# A nanobody against a halobacterial nucleotidyltransferase

An arginine on a loop just beyond a helix stands out at this site on a nucleotidyltransferase from Halobacteria. The starting nanobody meets it with backbone hydrogen bonds and a salt bridge, and also reaches across strands bearing acidic and hydrophobic side chains.

Target sequence: MALESRYLAVVRTLTERLPEHLEWALTGSTAFALQGVPVEPNDVDVQTTEDGAYGIADRFPESVVDPVPFEEGDRIRSHFGALERRGVRVEIMGAVQKRDADGTWELPVDVAAHRTFAMADGTRVPVLSLEYEAKAYERLGRSERAKLLCEYAETDSA

Starting nanobody: EVQLLESGGGEVQPGGSLRLSCAASGFTIGTRHVSWYRQAPGKQREWVSIIKYDGRTEYAESVKGRFTISRDNAKNTLYLQMSSLRAEDTAVYYCARALSSLFFDPNDLGFDYWGQGTLVTVKP

Predicted structure:
Amino acid sequence: MALESRYLAVVRTLTERLPEHLEWALTGSTAFALQGVPVEPNDVDVQTTEDGAYGIADRFPESVVDPVPFEEGDRIRSHFGALERRGVRVEIMGAVQKRDADGTWELPVDVAAHRTFAMADGTRVPVLSLEYEAKAYERLGRSERAKLLCEYAETDSA
Amino acid sequence: EVQLLESGGGEVQPGGSLRLSCAASGFTIGTRHVSWYRQAPGKQREWVSIIKYDGRTEYAESVKGRFTISRDNAKNTLYLQMSSLRAEDTAVYYCARALSSLFFDPNDLGFDYWGQGTLVTVKP
């Protein structure tokens, strides 16, 4: 399913302005759609490192709508912020951690280890692999979402 | 410190109306997704409605047409206007905030803060 042009423009801007050494990847519905999953994008979601989250926000200071602070919920914590560009919300999660059933926080996500690349109008876009995402959603108890991603991981990554 | 405080619950006759309020502090209510949930005695918590950061709303099928979610950004408050109430609407009603839109799930996965709840009782 093709992305709406405003989402493509935002994704292209991210790939162009973020430096090569900044470890980031798209996640969520836009990243799933780029990898062939039949979902409708709602926004653009980025996972990155702790330093990456603040680095992204610093590179788009005019676009920040939610400053990057560390936030901790019941099952997930991260350095969270949001931008808005071209009417598209870009959510940024740095060093996201998930909490096990015993209350122990996992290590921060290793974005570089779990990302792959999808093509969007000739641009190589870093995305978290559907295999990793399926496992992550399973850990969050999102079994229907995890099953969907798992189905497309077998067809996409082959 | 993020806090959510529900009020407005009480007893009502079938077909009656109530308005629930959820006062938020420690964040600006219009920057996040916020939702109502309910839990009847002996049952699992069930999603009722959400208002998203951009103002779009969604409702569980069981309340569509009878309940209206809204917010007042100036008062930093979430509302649930309930009408045509039925016995099966009897429950403790909770408001909740999402950490990120990415992790939203009608089954409450991805919500990071919860209120203490307010009881709604619809008499037979």

All structures and binding changes here are computed predictions, not laboratory observations. Residues are numbered sequentially along each chain, without an antibody numbering scheme. Each mutant of the binder is made from, and compared with, the best design so far, called the incumbent. Most mutations fall in CDR3, the nanobody's third binding loop.

## The edge of CDR3

What does p.Asp112Gln do near the end of CDR3, where the aspartate rests against target Gly73 and lies close to Glu71?

It brings a large predicted gain, and this mutant becomes the incumbent. Gln112 makes no lasting target contact, but binder Leu99 now touches target Phe80, binder Asp108 pairs with target Arg142, and the backbones of binder Gly110 and target Arg75 hydrogen-bond. Binder Arg32 and Phe104 give up their packing with Phe80 and hydrogen bond to Arg142, respectively. Relief of charge repulsion probably lets the loop settle differently.

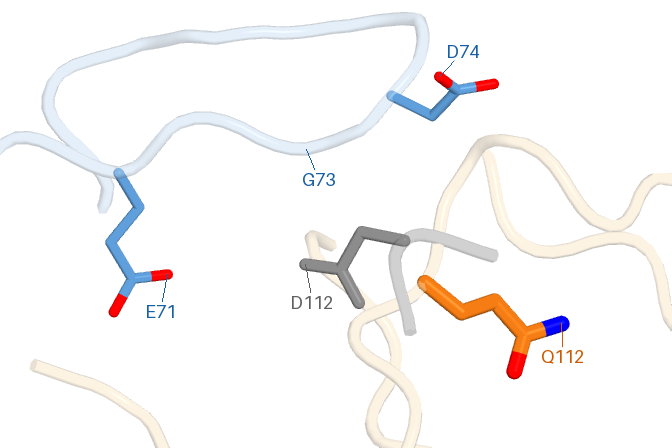
Binder mutation p.Asp112Gln, with the old side chain in gray, the new one in orange, and target Glu71, Gly73 and Asp74 in blue. Each close-up shows one of several predicted models, with close polar atoms joined by dashes; the text follows the consensus of the predictions, so the two can differ.

## The body of CDR3

How does p.Ser101Thr fare, given that the serine hydrogen-bonds to target Asp43 and Glu91?

Predicted binding is about the same, so the incumbent stays. Threonine keeps those bonds, and binder Tyr53 adds one to the backbone of target Asn42. The hydroxyl common to both side chains seems to be what these carboxylates need.

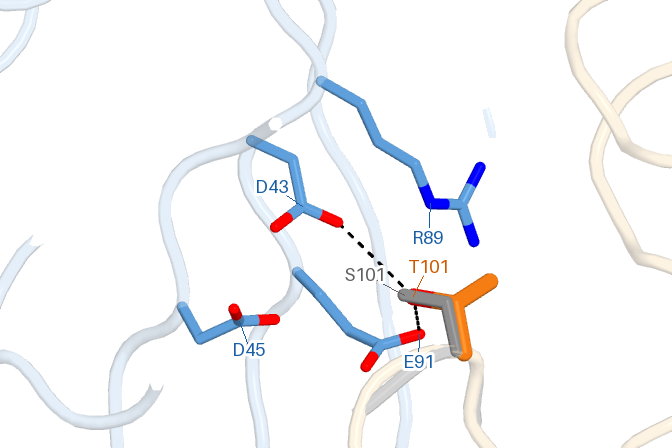
Mutation p.Ser101Thr beside target Asp43, Asp45, Arg89 and Glu91.

What follows from p.Phe103Thr, where the ring lies among target Ile76, Met93, Lys98 and Leu140 and the backbone hydrogen-bonds to Arg142?

The result is a large predicted loss. The nanobody can no longer be placed reliably on the target. Threonine is probably too small and polar to fill this largely hydrophobic space.

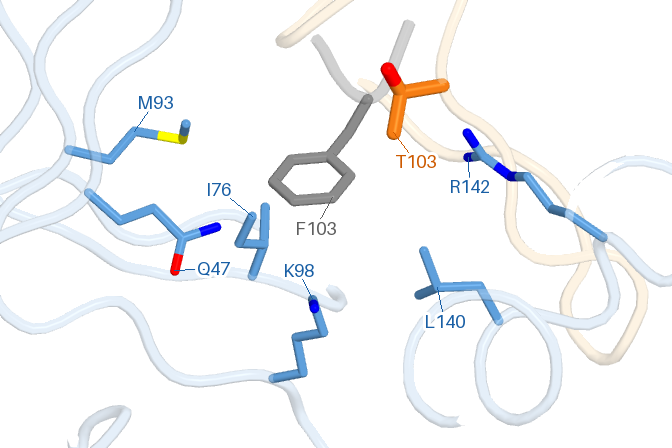
Mutation p.Phe103Thr laid onto the incumbent's pose, with target Ile76, Met93, Lys98 and Leu140.

What about p.Phe104Asn with p.Phe111Trp, when Phe104 only grazes target Arg142 and Phe111 leans on target Arg75, Ile76 and Leu140?

A large loss is predicted, and no trustworthy binding arrangement emerges. Tryptophan may be too bulky for its space, or Phe104 may help shape the loop, but the pair cannot separate these possibilities.

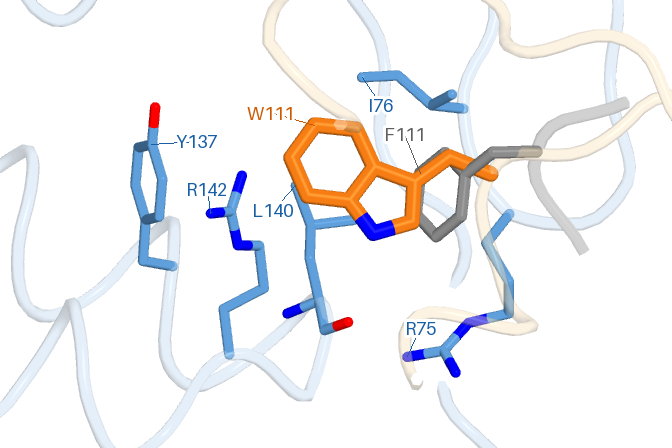
Mutation p.Phe111Trp near target Arg75, Ile76, Tyr137 and Leu140.

Does p.Ser100Met matter, at a serine that touches target Phe80?

It makes little predicted difference. Methionine reaches target Ile76 and Met93 as well as Phe80, and binder Arg32 regains Phe80. However, binder Leu99 loses Phe80 and binder Phe103 loses Met93, so the longer side chain may simply redistribute the packing.

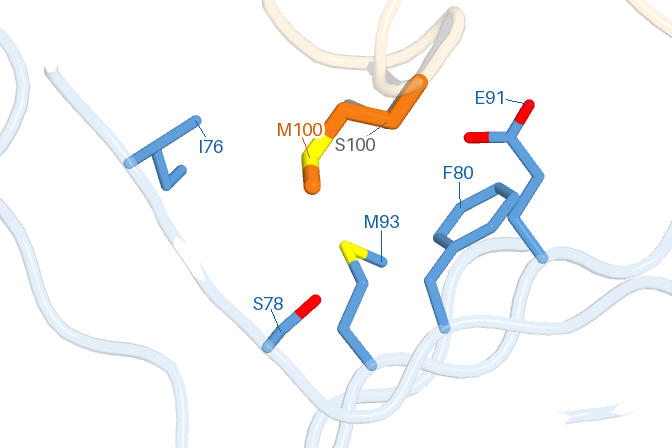
Mutation p.Ser100Met among target Ile76, Phe80 and Met93.

What happens when p.Phe103Tyr and p.Phe111Tyr add hydroxyls to the rings that share target Ile76 and Leu140?

Together they give a predicted loss. Both rings keep their contacts, and Tyr103 adds a hydrogen bond to target Gln47. The Tyr111 hydroxyl finds no target partner and may be costly to bury, though neither mutation is tested alone.

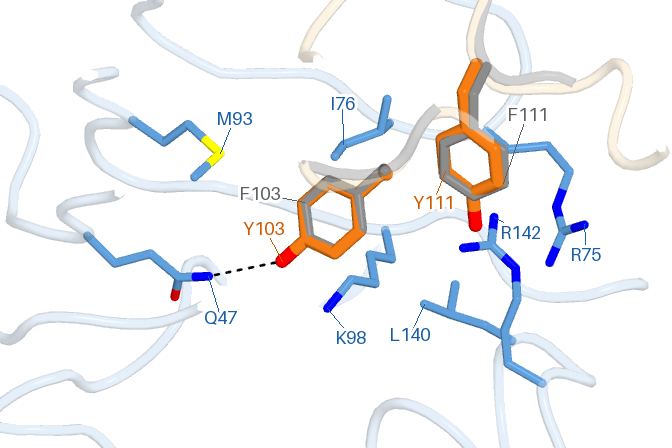
Mutations p.Phe103Tyr and p.Phe111Tyr with target Gln47, Arg75, Ile76 and Leu140.

## Charged contacts and their neighbours

How does the interface take p.Asp108Arg, at a CDR3 aspartate that forms salt bridges with target Arg75 and Arg142?

The predicted loss is large. Arg108 hydrogen-bonds to the backbone of target Leu140 and Gly141, but the salt bridges vanish, as does the backbone bond from binder Phe103 to Arg142. A positive charge probably fits poorly where the target's arginines had an acidic partner.

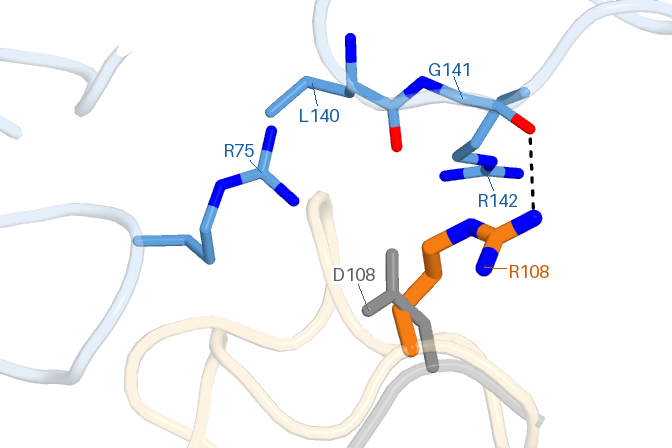
Mutation p.Asp108Arg beside target Arg75, Leu140, Gly141 and Arg142.

What comes of p.Leu102Asp with p.Asp105Glu in CDR3, where the leucine lies against target Asp45 and Met93 and the aspartate brushes target Arg142?

This mutant shows a predicted loss. Asp102 no longer touches Met93 and puts its negative charge beside Asp45, while Glu105 rests on Arg142. Repulsion and lost hydrophobic contact at position 102 are plausible causes, although Glu105 could contribute.

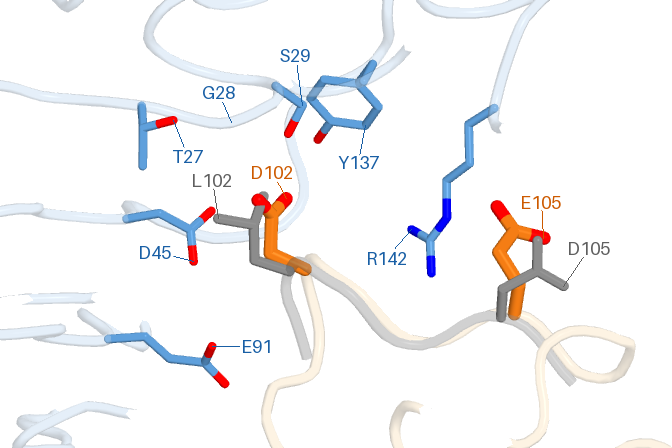
Mutations p.Leu102Asp and p.Asp105Glu with target Thr27, Asp45, Glu91 and Arg142.

What if p.Phe103Thr is joined by p.Phe111Met, replacing both CDR3 rings that contact target Ile76 and Leu140?

A large predicted loss follows, with the binder's placement left uncertain. Thr103 has that effect alone, so this says little about methionine at 111 except that it offers no rescue.

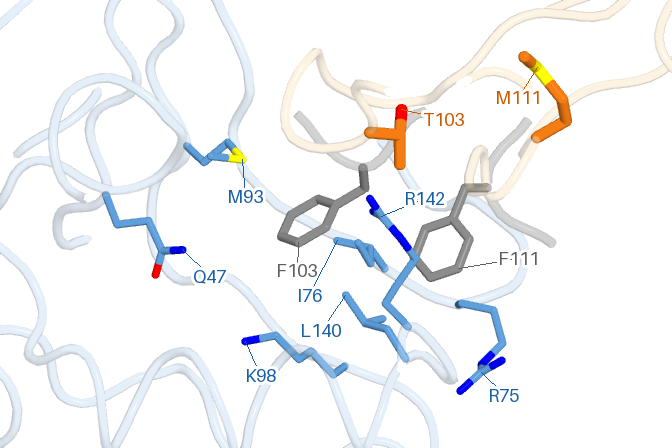
Mutations p.Phe103Thr and p.Phe111Met with target Arg75, Ile76, Met93 and Leu140.

How do p.Arg32Tyr in CDR1 and p.Arg97Leu in CDR3 fare, when both arginines pair with target Glu71, and Arg32 also pairs with target Asp66 while lying near target Arg89?

They produce a large predicted loss. Tyr32 hydrogen-bonds to Asp66 and rests on Arg89, whereas Leu97 has no stable target contact. CDR2 picks up contacts with target Asn42 and Asp43, but binder Leu99 leaves target Ile76 and binder Gly110 loses its bond to target Arg75. Removing the salt bridges to this acidic patch is the likely cost, with each arginine's share unknown.

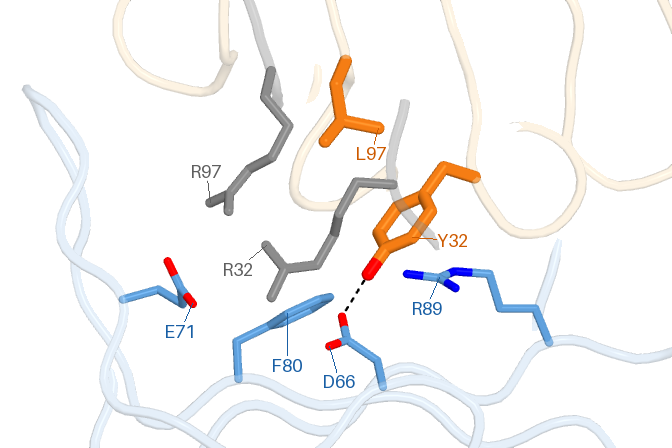
Mutations p.Arg32Tyr and p.Arg97Leu near target Asp66, Glu71, Phe80 and Arg89.

What is the effect of p.Tyr53Asp with p.Ser100Leu, where the CDR2 tyrosine leans on target Arg89 and the CDR3 serine on target Phe80?

The prediction is a loss. Asp53 forms a salt bridge with Arg89 and Leu100 touches target Phe80, Glu91 and Met93, while binder Phe103 loses Met93. These mostly favorable-looking contacts do not readily explain the result.

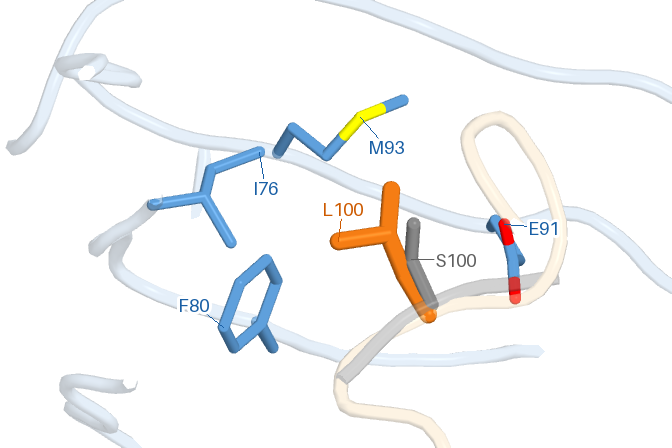
Mutation p.Ser100Leu among target Ile76, Phe80, Glu91 and Met93.

## The target's strands and the adjoining helix

What do p.Leu99Ile and p.Phe103Tyr do in CDR3, where the leucine touches target Gly73, Ile76 and Phe80 and the phenylalanine sits among target Ile76, Met93, Lys98 and Leu140?

Predicted binding holds roughly level. Ile99 keeps only Ile76. Tyr103 hydrogen-bonds to target Gln47 and Lys98 and trades Met93 for target Tyr137. Its new bonds may offset the thinner packing at position 99.

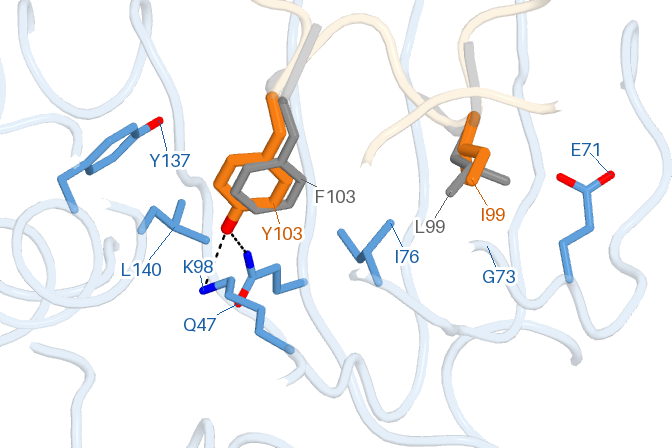
Mutations p.Leu99Ile and p.Phe103Tyr with target Gln47, Ile76, Lys98 and Tyr137.

And if p.Phe103Tyr, in that same pocket, comes with p.Ser100Phe at the serine beside target Phe80?

Neither a gain nor a loss is predicted. Phe100 spreads over target Glu71, Ile76, Arg77, Phe80 and Met93, but binder Leu99 loses Ile76 and Phe80. Tyr103 reaches target Tyr137 while leaving Met93 and Lys98. As with methionine, bulk at position 100 appears to take over surface that its neighbours already cover.

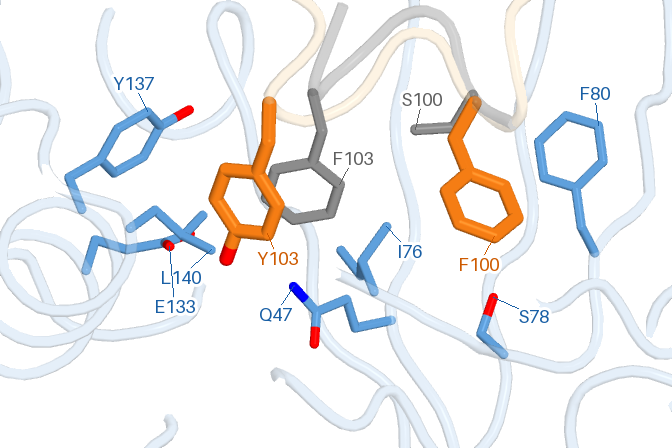
Mutations p.Ser100Phe and p.Phe103Tyr with target Ile76, Phe80, Tyr137 and Leu140.

How does p.Thr31Trp combine with p.Phe103Gln, changing a CDR1 threonine that contacts target Asp66 and Arg89 along with the ring beside target Met93 and Leu140?

The combination carries a large predicted loss and yields no dependable model of the complex. Losing the ring at 103 would fit the Thr103 results, but a bulky Trp31 may also interfere.

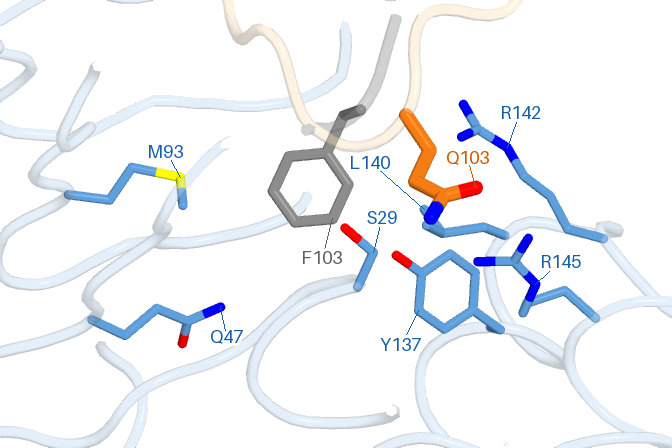
Mutation p.Phe103Gln laid onto the incumbent's pose, with target Gln47, Met93, Tyr137 and Leu140.

What changes with p.Leu99Thr and p.Tyr113Trp, when the leucine contacts target Gly73, Ile76 and Phe80 and the tyrosine, at the end of CDR3, touches target Glu71?

The predicted binding hardly moves. Thr99 retains only Ile76, Trp113 covers target Glu71, Glu72 and Gly73, and binder Leu102 loses target Met93. Broader contact at one position may balance reduced contact at the others.

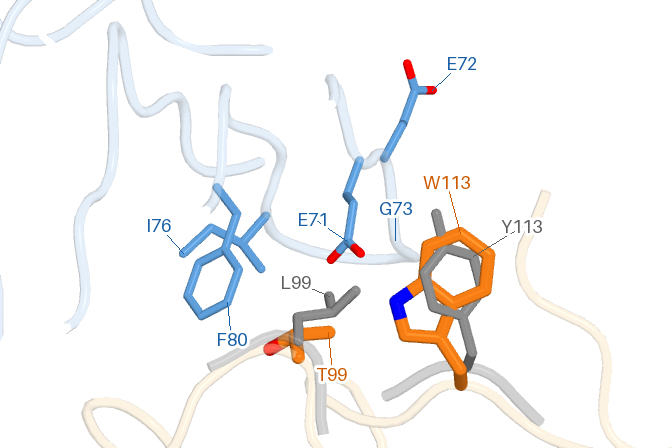
Mutations p.Leu99Thr and p.Tyr113Trp near target Glu71, Glu72, Gly73 and Ile76.

What results from p.Ser101Arg with p.Phe103Gln, replacing the hydroxyl bonded to target Asp43 and Glu91 and the ring against target Ile76 and Leu140?

Here the model predicts a large loss and cannot settle on a bound position. Arginine might seem suited to an acidic patch, but it may not fit where serine does. The missing ring at 103 could also account for the result by itself.

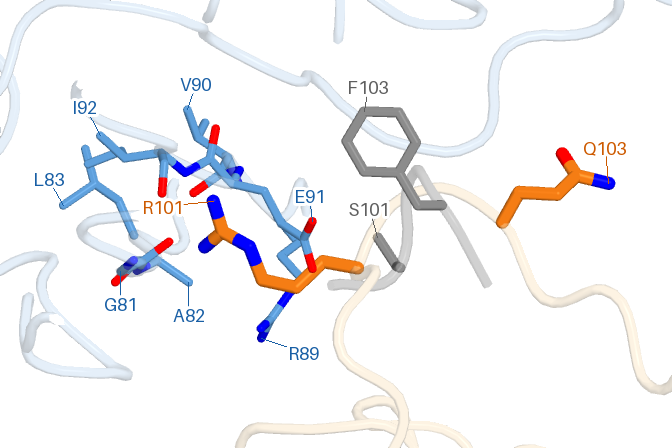
Mutations p.Ser101Arg and p.Phe103Gln laid onto the incumbent's pose, with target Arg89, Val90 and Glu91.

Where does p.Leu99Tyr with p.Phe103Tyr lead, starting from a leucine on target Gly73, Ile76 and Phe80 and a phenylalanine on target Ile76, Met93, Lys98 and Leu140?

It leads to a predicted gain, and both tyrosines join Gln112 in the new incumbent. Tyr99 keeps the leucine's contacts, extends to target Glu71 and Met93, and hydrogen-bonds to the target's Ser78 side chain and the backbone of Glu71 and Ser78. Tyr103 adds a bond to target Gln47 and contact with Tyr137, while binder Gly110 loses its bond to target Arg75. Each tyrosine appears to combine hydrophobic packing with a satisfied hydroxyl. Tyr103 brings no gain in its other pairings, which points toward Tyr99 without isolating it.

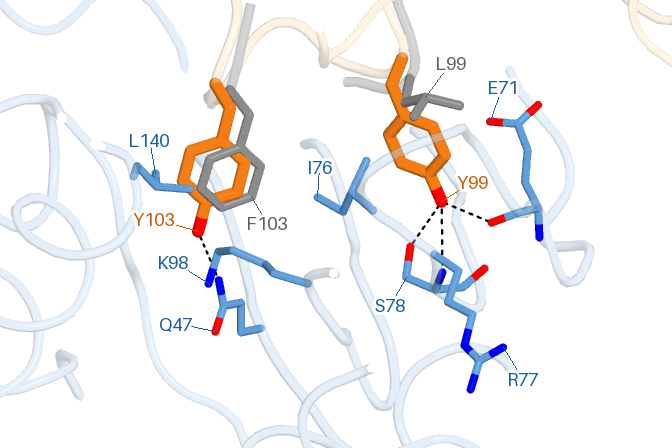
Mutations p.Leu99Tyr and p.Phe103Tyr with target Gln47, Glu71, Ile76 and Ser78.

What does p.Ser101Thr do alongside p.Gln112Phe, when the serine bonds to target Asp43 and Glu91 and the glutamine has no lasting target contact?

A gain is predicted, and both mutations are kept. Thr101 preserves the hydrogen bonds and also presses against Glu91, while binder Thr31 gains a bond to target Asp66. Phe112 has no consistent contact with the target. Since Thr101 alone is neutral in the earlier background, the contacts do not fully explain the gain, and neither mutation can take sole credit.

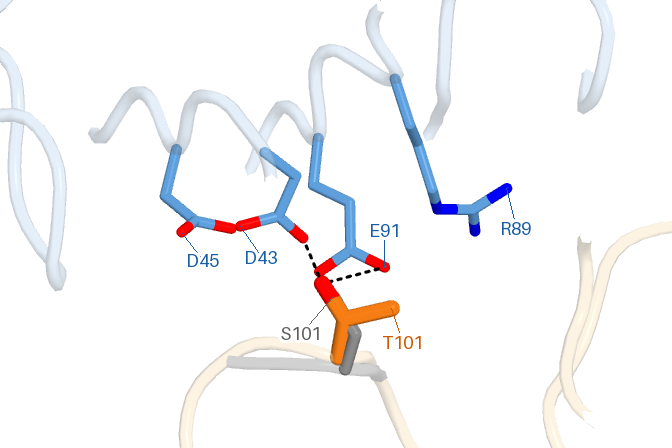
Mutation p.Ser101Thr with target Asp43, Asp45, Arg89 and Glu91.

## The whole interface

The best design overall carries p.Leu99Tyr, p.Ser101Thr, p.Phe103Tyr and p.Asp112Phe. It shows a large predicted gain over the start, and its interface is modelled with confidence.

Final nanobody: EVQLLESGGGEVQPGGSLRLSCAASGFTIGTRHVSWYRQAPGKQREWVSIIKYDGRTEYAESVKGRFTISRDNAKNTLYLQMSSLRAEDTAVYYCARAYSTLYFDPNDLGFFYWGQGTLVTVKP

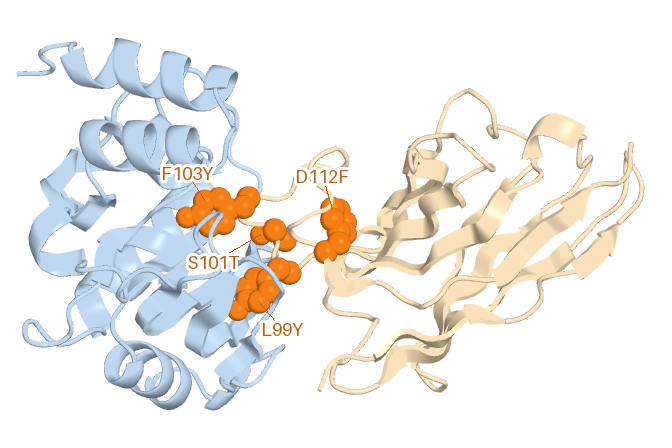
The final complex, with the target in pale blue, the binder in pale orange and the side chains that differ from the start as orange spheres.

What does this target want from a binder?

The predictions favor an aromatic core in CDR3. Binder position 103 needs phenylalanine or tyrosine against target Ile76 and Leu140, with Phe111 alongside. Tyrosines at 99 and 103 are favored together, their hydroxyls reaching target Ser78 and Gln47. A small hydroxyl-bearing residue at binder position 101 suits target Asp43 and Glu91, and leucine at 102 suits target Met93.

Around that core, the predictions favor complementary charges: binder Arg32 and Arg97 facing the target's Asp66 and Glu71 patch, and binder Asp108 between target Arg75 and Arg142. Binder position 112 does better uncharged, even without a steady contact, while extra bulk at 100 brings no predicted gain.

The clearest things to avoid in the binder are threonine at 103, arginine at 108 and aspartate at 112. On the weaker evidence of paired mutations, the predictions also disfavor glutamine at 103, an acid at 102, replacing Phe111, and removing Arg32 and Arg97 together.